Interviewer: The target is small ribosomal subunit protein eS24: MTRLINVRDNRVISRKEVTMEVWHPGLPTPSRLQLREEVAKALGVDVKQIYVIRVVTEYGRHRSIIEAHVYDDPTVGERVEPLYVKLRNMPKEEARRLGRK

The starting design is a 72-residue minibinder: MSEKEKRERLEKIYNRLEEFKEIAEERGDDDAEEHIEFLMDIIEDIFDEGVTENEFRLMVQAVDEVQDLINN

Folding the sequences together gives this model.
Amino acid sequence: MTRLINVRDNRVISRKEVTMEVWHPGLPTPSRLQLREEVAKALGVDVKQIYVIRVVTEYGRHRSIIEAHVYDDPTVGERVEPLYVKLRNMPKEEARRLGRK
Amino acid sequence: MSEKEKRERLEKIYNRLEEFKEIAEERGDDDAEEHIEFLMDIIEDIFDEGVTENEFRLMVQAVDEVQDLINN
């Protein structure tokens, strides 16, 4: 189950900075790509608008806290976010194609 | 920069990532650990296939960003 904890509006770069919780009792921490989809579903936006920044799993491993950036225009996110954030929000095959261009 | 020089620098980068991975493990930072493993997997493929100039530049940038994450 995914629950929104906080939303902070950053108007300088037109993004929302969100904090979410994900409950996964008895299960490992969900992958970065799974979390991206969960955040998209919870906020009703396209996954391309979302960059998962940080995932912190609580002691006992039943709950994780997610920090994400959500852009109205995904091309802004692609320009603004550091490379490591962009790479962790794409599958390996896509990341390899980026290096080959 | 020669292919040999690029390969030597990527080997140093790989070793630094191993060190950063150990730090992330000690901290229990699963998120950082996963990202570092992801980068190490990419570098391993580059070693097998040959290093391009663009891939080299991207890996240097990626490691610098990991260093910032680990040092914060």
């Amino acid at each position: 189950m995914t629950r929104l904890i906080n939303v902070r509006d950053n108007r300088v770069i037109s993004r929302k900075e969100v904090t979410m919780e994900v409950w996964h009792p008895g299960l490992p921490t969900p992958s970065r790509l799974q979390l991206r989809e969960e955040v998209a579903k919870a906020l009703g936006v396209d996954v391309k608008q979302i960059y998962v920044i940080r995932v912190v799993t609580e002691y006992g491993r039943h709950r994780s806290i997610i920090e994400a950036h959500v852009y109205d225009d995904p091309t802004v996110g692609e320009r603004v976010e550091p490379l490591y954030v962009k790479l962790r929000n794409m599958p390996k095959e896509e990341a390899r194609r980026l290096g080959r261009k | 920069m020669s292919e040999k020089e690029k390969r030597e620098r990527l080997e140093k980068i790989y070793n630094r990532l191993e060190e950063f991975k150990e730090i992330a493990e000690e901290r229990g930072d699963d998120d950082a650990e996963e990202h570092i493993e992801f980068l190490m997997d990419i570098i391993e493929d580059i070693f097998d296939e040959g290093v391009t100039e663009n891939e080299f530049r991207l890996m240097v940038q990626a490691v610098d960003e990991v260093q910032d994450l680990i040092n914060n």

Where do they meet?

Designer: Binder helices 2 and 3 cover a hydrophobic patch of target Leu83, Tyr84, Leu87 and Leu98, bordered by the basic Arg88, Lys92, Arg96 and Arg100. Every structure and binding outcome here is computed, not measured. Each variant is compared with the incumbent, the best design so far.

Interviewer: What does the binder mutation p.Ala62Met do?

Designer: Predicted affinity is much lower. Ala62, on helix 3, only grazes target Leu83 and Leu87. With methionine no reliable complex emerges, perhaps for lack of room.

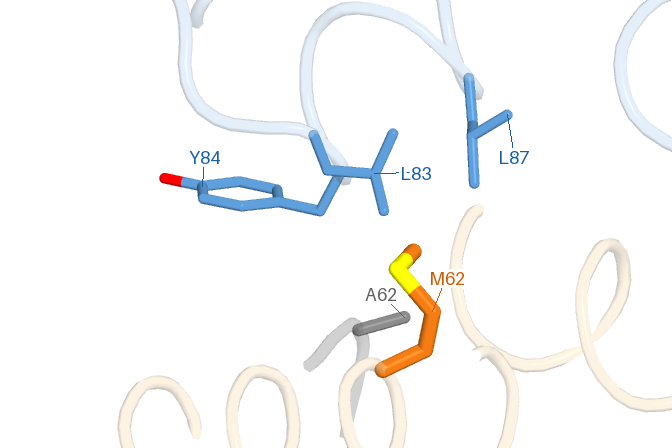
Binder p.Ala62Met, old side chain gray and new orange, with target Leu83, Tyr84 and Leu87 in blue. Only one of the repeated predictions is pictured each time, with dashes for its possible hydrogen bonds; some don't hold up in repeat predictions, and the text doesn't count them.

Interviewer: And p.Glu65Met?

Designer: The calculation disfavors it. Glu65, on helix 3, hydrogen-bonds to the backbone of target Leu83 and Tyr84. Methionine lacks that carboxylate, which may be why docking becomes uncertain.

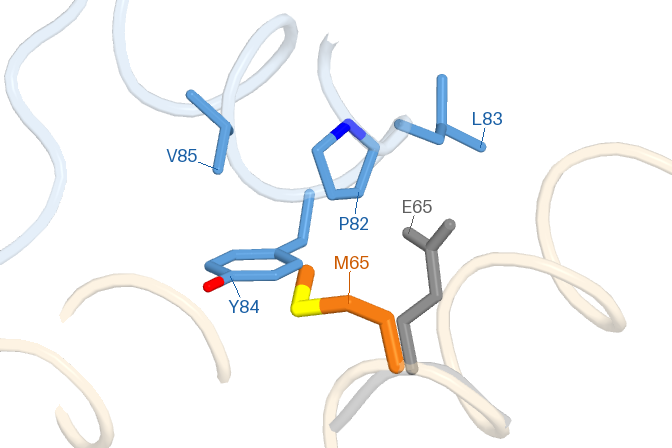
Binder p.Glu65Met, overlaid on the earlier pose, by target Leu83 and Tyr84.

Interviewer: What about p.Leu58Met?

Designer: Predicted binding is improved, making this the incumbent. This helix 3 position keeps its contacts with target Leu83 and Leu98 and adds Gly99. Flexible, unbranched methionine plausibly fits that surface better.

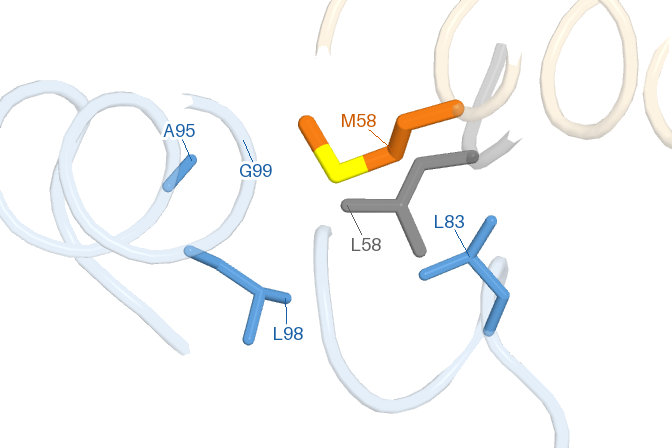
Binder p.Leu58Met with target Leu83, Leu98 and Gly99.

Interviewer: How does p.Asp45Asn fare?

Designer: It is predicted to weaken binding greatly. Asp45, on helix 2, forms salt bridges with target Lys92 and Arg96. Similarly sized but neutral asparagine yields no trustworthy pose, suggesting the charge matters.

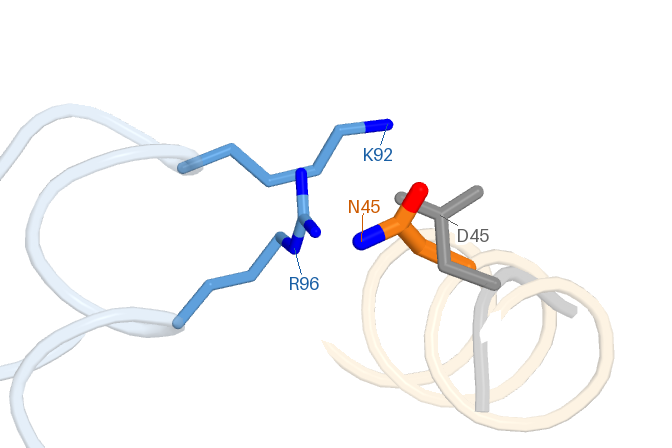
Binder p.Asp45Asn with target Lys92 and Arg96.

Interviewer: And p.Glu33Lys + p.Glu55Ala?

Designer: Predicted binding is sharply reduced, and the binder's placement is uncertain. Glu33, on helix 2, has no lasting target contact. Glu55, on helix 3, pairs with target Arg96 and Arg100, which alanine cannot do. Either mutation could contribute.

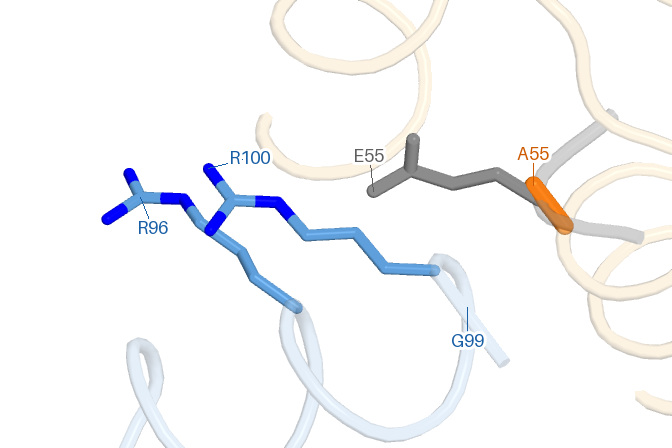
Binder p.Glu55Ala with target Arg96, Gly99 and Arg100.

Interviewer: What of p.Glu55Gln alone?

Designer: It is strongly disfavored by the calculation, with no dependable complex. Glutamine keeps glutamate's shape but cannot form those salt bridges, so the target's arginines appear to want an acid nearby.

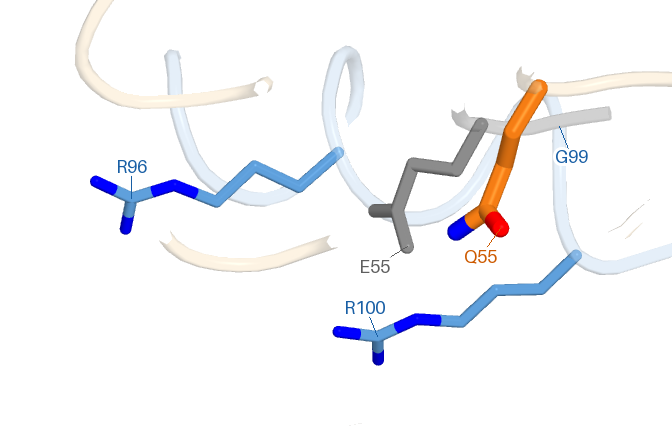
Binder p.Glu55Gln with target Arg96, Gly99 and Arg100.

Interviewer: And p.His35Thr + p.Ala62Ser?

Designer: Predicted affinity is much higher, and both are carried forward. Thr35, on helix 2, keeps histidine's contact with target Tyr84 and adds a hydrogen bond to Arg88, which gives up its salt bridge to binder Asp31. Ser62 stays small, brushing target Leu83, Leu87 and now Tyr84. The new hydrogen bond may help, but neither mutation is isolated.

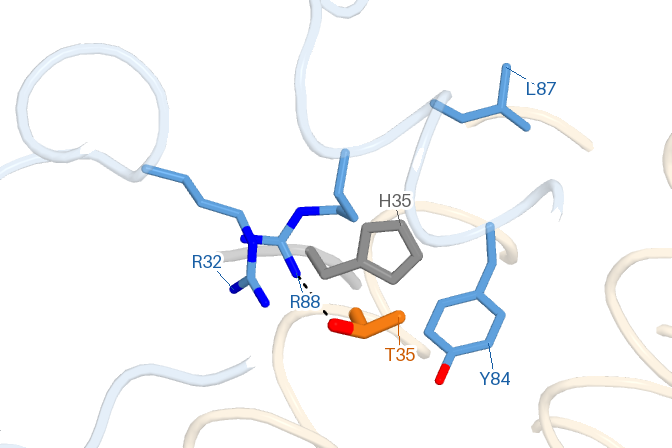
Binder p.His35Thr with target Tyr84, Leu87 and Arg88.

Interviewer: What does p.Ile43Val do?

Designer: Predicted binding is reduced. Neither side chain at this helix 2 position steadily touches the target, so the contacts offer no explanation.

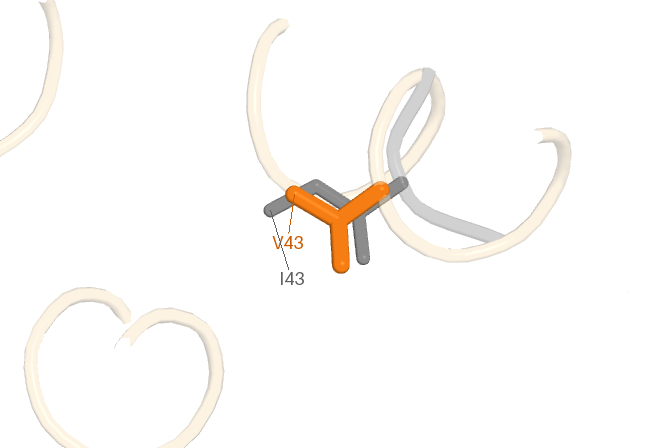
Binder p.Ile43Val, with no target residue close enough to draw.

Interviewer: How about p.Gly50Lys + p.Met58Phe?

Designer: Together they are predicted to weaken binding substantially. The loop's Gly50 has a backbone hydrogen bond to target Arg100 that lysine does not keep. Phe58 misses target Leu87, which Met58 reaches in the incumbent, and binder Asp45 loses its bridge to target Lys92. An altered loop or the rigid ring could be responsible.

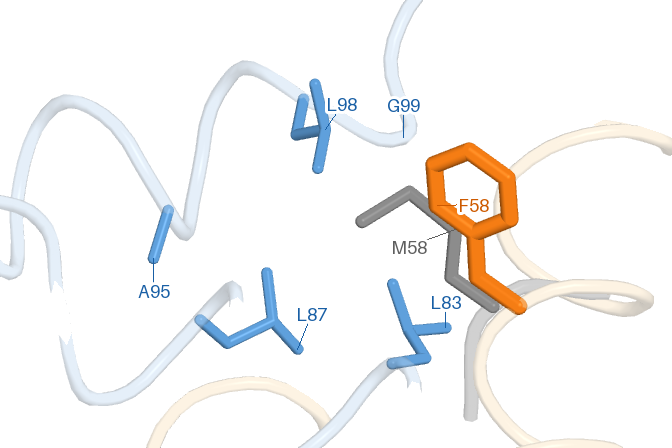
Binder p.Met58Phe with target Leu83, Leu87 and Leu98.

Interviewer: And p.Phe38Val + p.Met59Tyr?

Designer: Predicted affinity is far lower, without a credible pose. Phe38, on helix 2, lies against target Leu87, Arg88 and Lys92, while Met59, on helix 3, skims Leu87. Valine may be too short, or tyrosine too bulky.

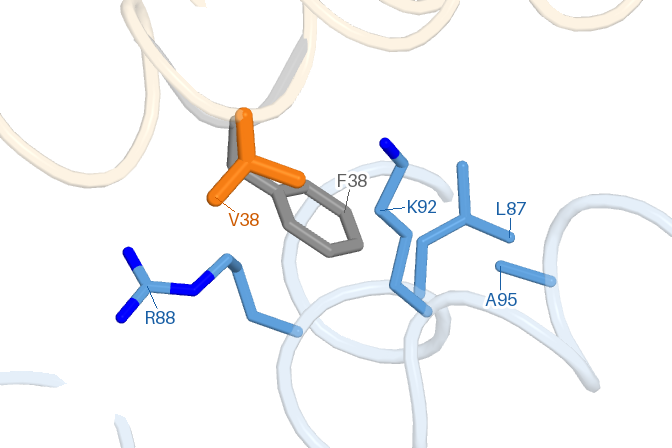
Binder p.Phe38Val, overlaid on the earlier pose, by target Leu87, Arg88 and Lys92.

Interviewer: What about p.Glu11Arg + p.Ala32Leu?

Designer: The pair is favored by the calculation and joins the incumbent. These positions, on helices 1 and 2, make no steady target contact before or after, leaving the gain unexplained.

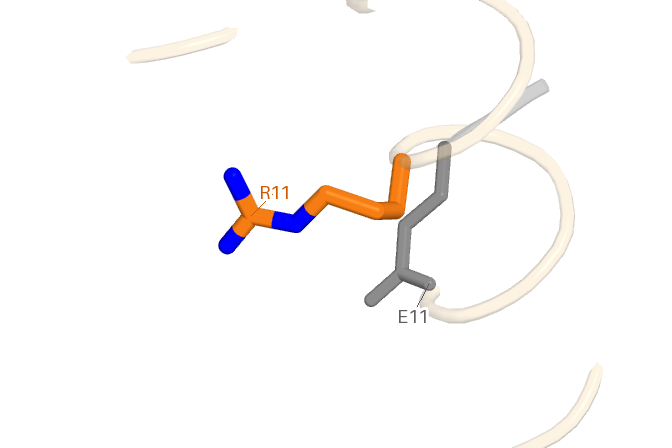
Binder p.Glu11Arg, with no target residue close enough to draw.

Interviewer: And p.Ile42Leu + p.Asp45Glu?

Designer: Predicted binding is greatly reduced. On helix 2, Ile42 rests against target Lys92, whereas leucine meets Arg96 instead. Glu45 keeps both salt bridges, but binder Met58 loses target Gly99. The reshaped side chains may disturb the fit.

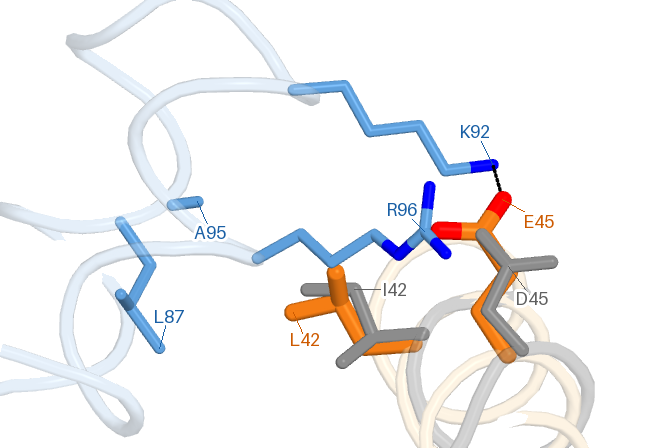
Binder p.Ile42Leu + p.Asp45Glu with target Lys92 and Arg96.

Interviewer: What happens with p.Asp45Glu + p.Leu69Lys?

Designer: Predicted affinity is lower. Position 45 again keeps its bridges. Leu69, on helix 3, sits against target Tyr84, which lysine hardly reaches, though binder Val66 gains contact there. Binder Asp29 also loses its bridge to target Arg54. Either mutation may carry the cost.

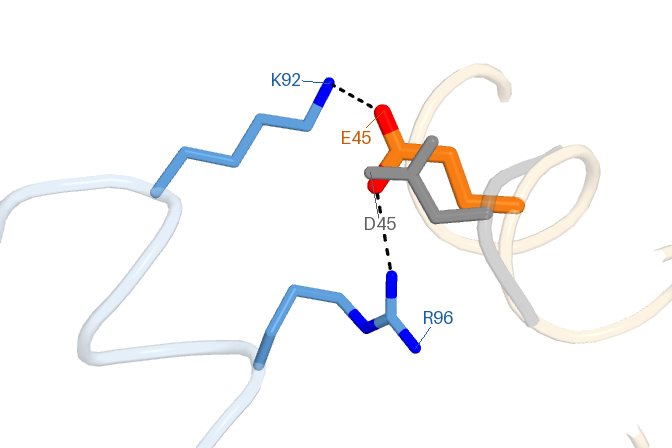
Binder p.Asp45Glu with target Lys92 and Arg96.

Interviewer: And p.Asp45Glu by itself?

Designer: It is predicted to weaken binding. Glu45 bridges to target Arg96 but no longer Lys92, which also loses contact with binder Ile42. The charge is the same, so aspartate's shorter reach seems to fit better. The larger drop alongside p.Ile42Leu suggests leucine adds a penalty in that pairing.

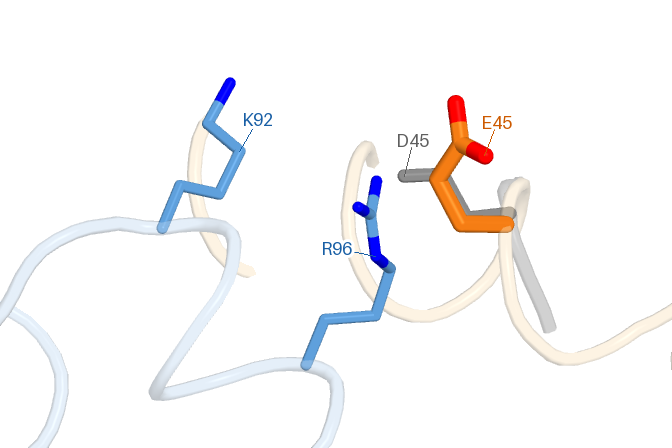
Binder p.Asp45Glu beside target Lys92 and Arg96.

Interviewer: What about p.Asp41Asn?

Designer: The calculation disfavors it. On helix 2, both side chains only graze target Lys92, so direct contacts explain little. Removing a negative charge near this basic surface may lessen longer-range attraction.

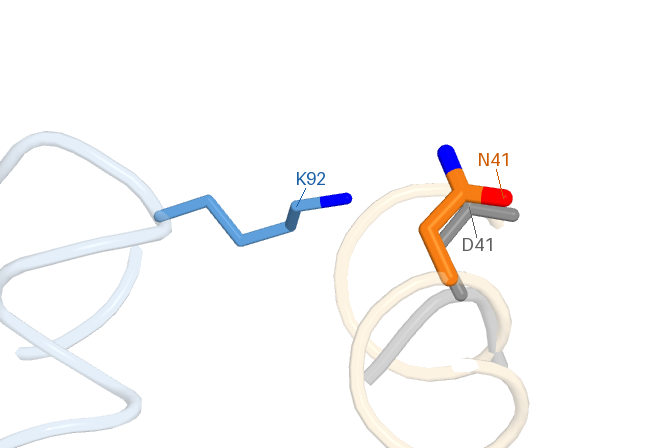
Binder p.Asp41Asn with target Lys92.

Interviewer: And p.Phe38Trp + p.Ser62Tyr?

Designer: Predicted affinity is much lower. Tryptophan keeps phenylalanine's contacts and adds target Ala95, while tyrosine presses on Tyr84 and Leu87. Yet binder Ile42 and Asp45 both lose target Lys92, so the extra bulk may displace useful interactions.

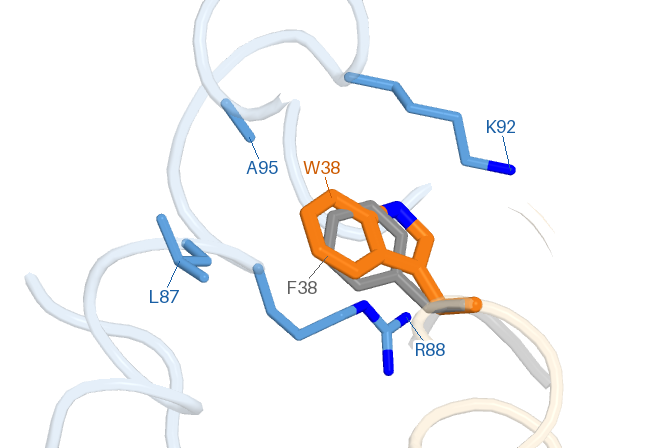
Binder p.Phe38Trp with target Leu87, Arg88, Lys92 and Ala95.

Interviewer: How does p.Glu34Gln fare?

Designer: Predicted binding is essentially unchanged, and the incumbent stays. Either residue on helix 2 merely brushes target Arg88, so this charge seems dispensable.

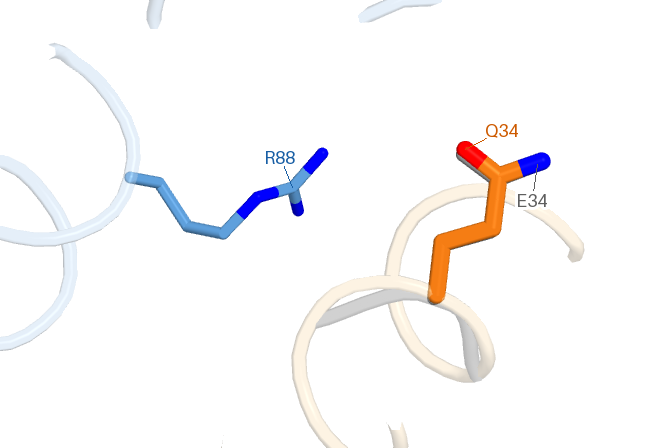
Binder p.Glu34Gln with target Arg88.

Interviewer: And p.Glu55Leu + p.Glu65Leu?

Designer: They are heavily disfavored by the calculation, and no convincing complex forms. In the incumbent, Glu55 lies against target Gly99 and Arg100, and Glu65 hydrogen-bonds to the backbone of target Leu83 and Tyr84. Leucine's side chain offers neither charge nor hydrogen bonds, a likely cause given the earlier losses at both positions.

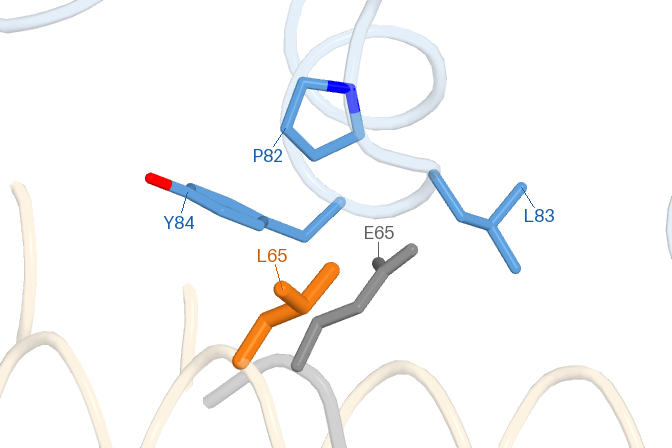
Binder p.Glu65Leu with target Pro82, Leu83 and Tyr84.

Interviewer: Which design is best overall?

Designer: The one carrying p.Glu11Arg + p.Ala32Leu + p.His35Thr + p.Leu58Met + p.Ala62Ser, with a confidently modelled interface and predicted affinity far above the starting design's: MSEKEKRERLRKIYNRLEEFKEIAEERGDDDLEETIEFLMDIIEDIFDEGVTENEFRMMVQSVDEVQDLINN

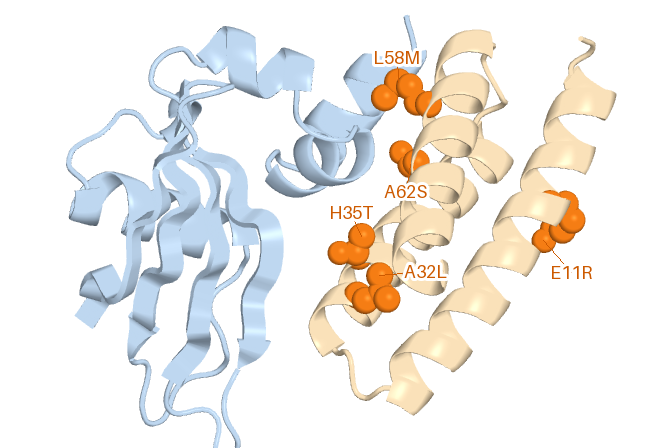
The final complex, target pale blue and binder pale orange, with mutated side chains as orange spheres.

Interviewer: What does this target want from a binder?

Designer: The predictions favor a fitted hydrophobic center ringed by acids. Binder Met58 covers target Leu83, Leu87 and Leu98. Asp45 and Glu55 face the target's basic stretch from Lys92 to Arg100, with Asp41 nearby, and Glu65 holds the target backbone at Leu83 and Tyr84.

On evidence from paired mutations only, they also favor the binder's hydrogen-bonding Thr35 with a small Ser62, and keeping Phe38, Ile42 and Leu69 for packing and Gly50 in the loop. Binder Ile43 and the Arg11 and Leu32 pair are preferred without steady target contact.

They disfavor neutralizing binder positions 41, 45, 55 or 65, lengthening Asp45, and putting a bulky side chain at 62.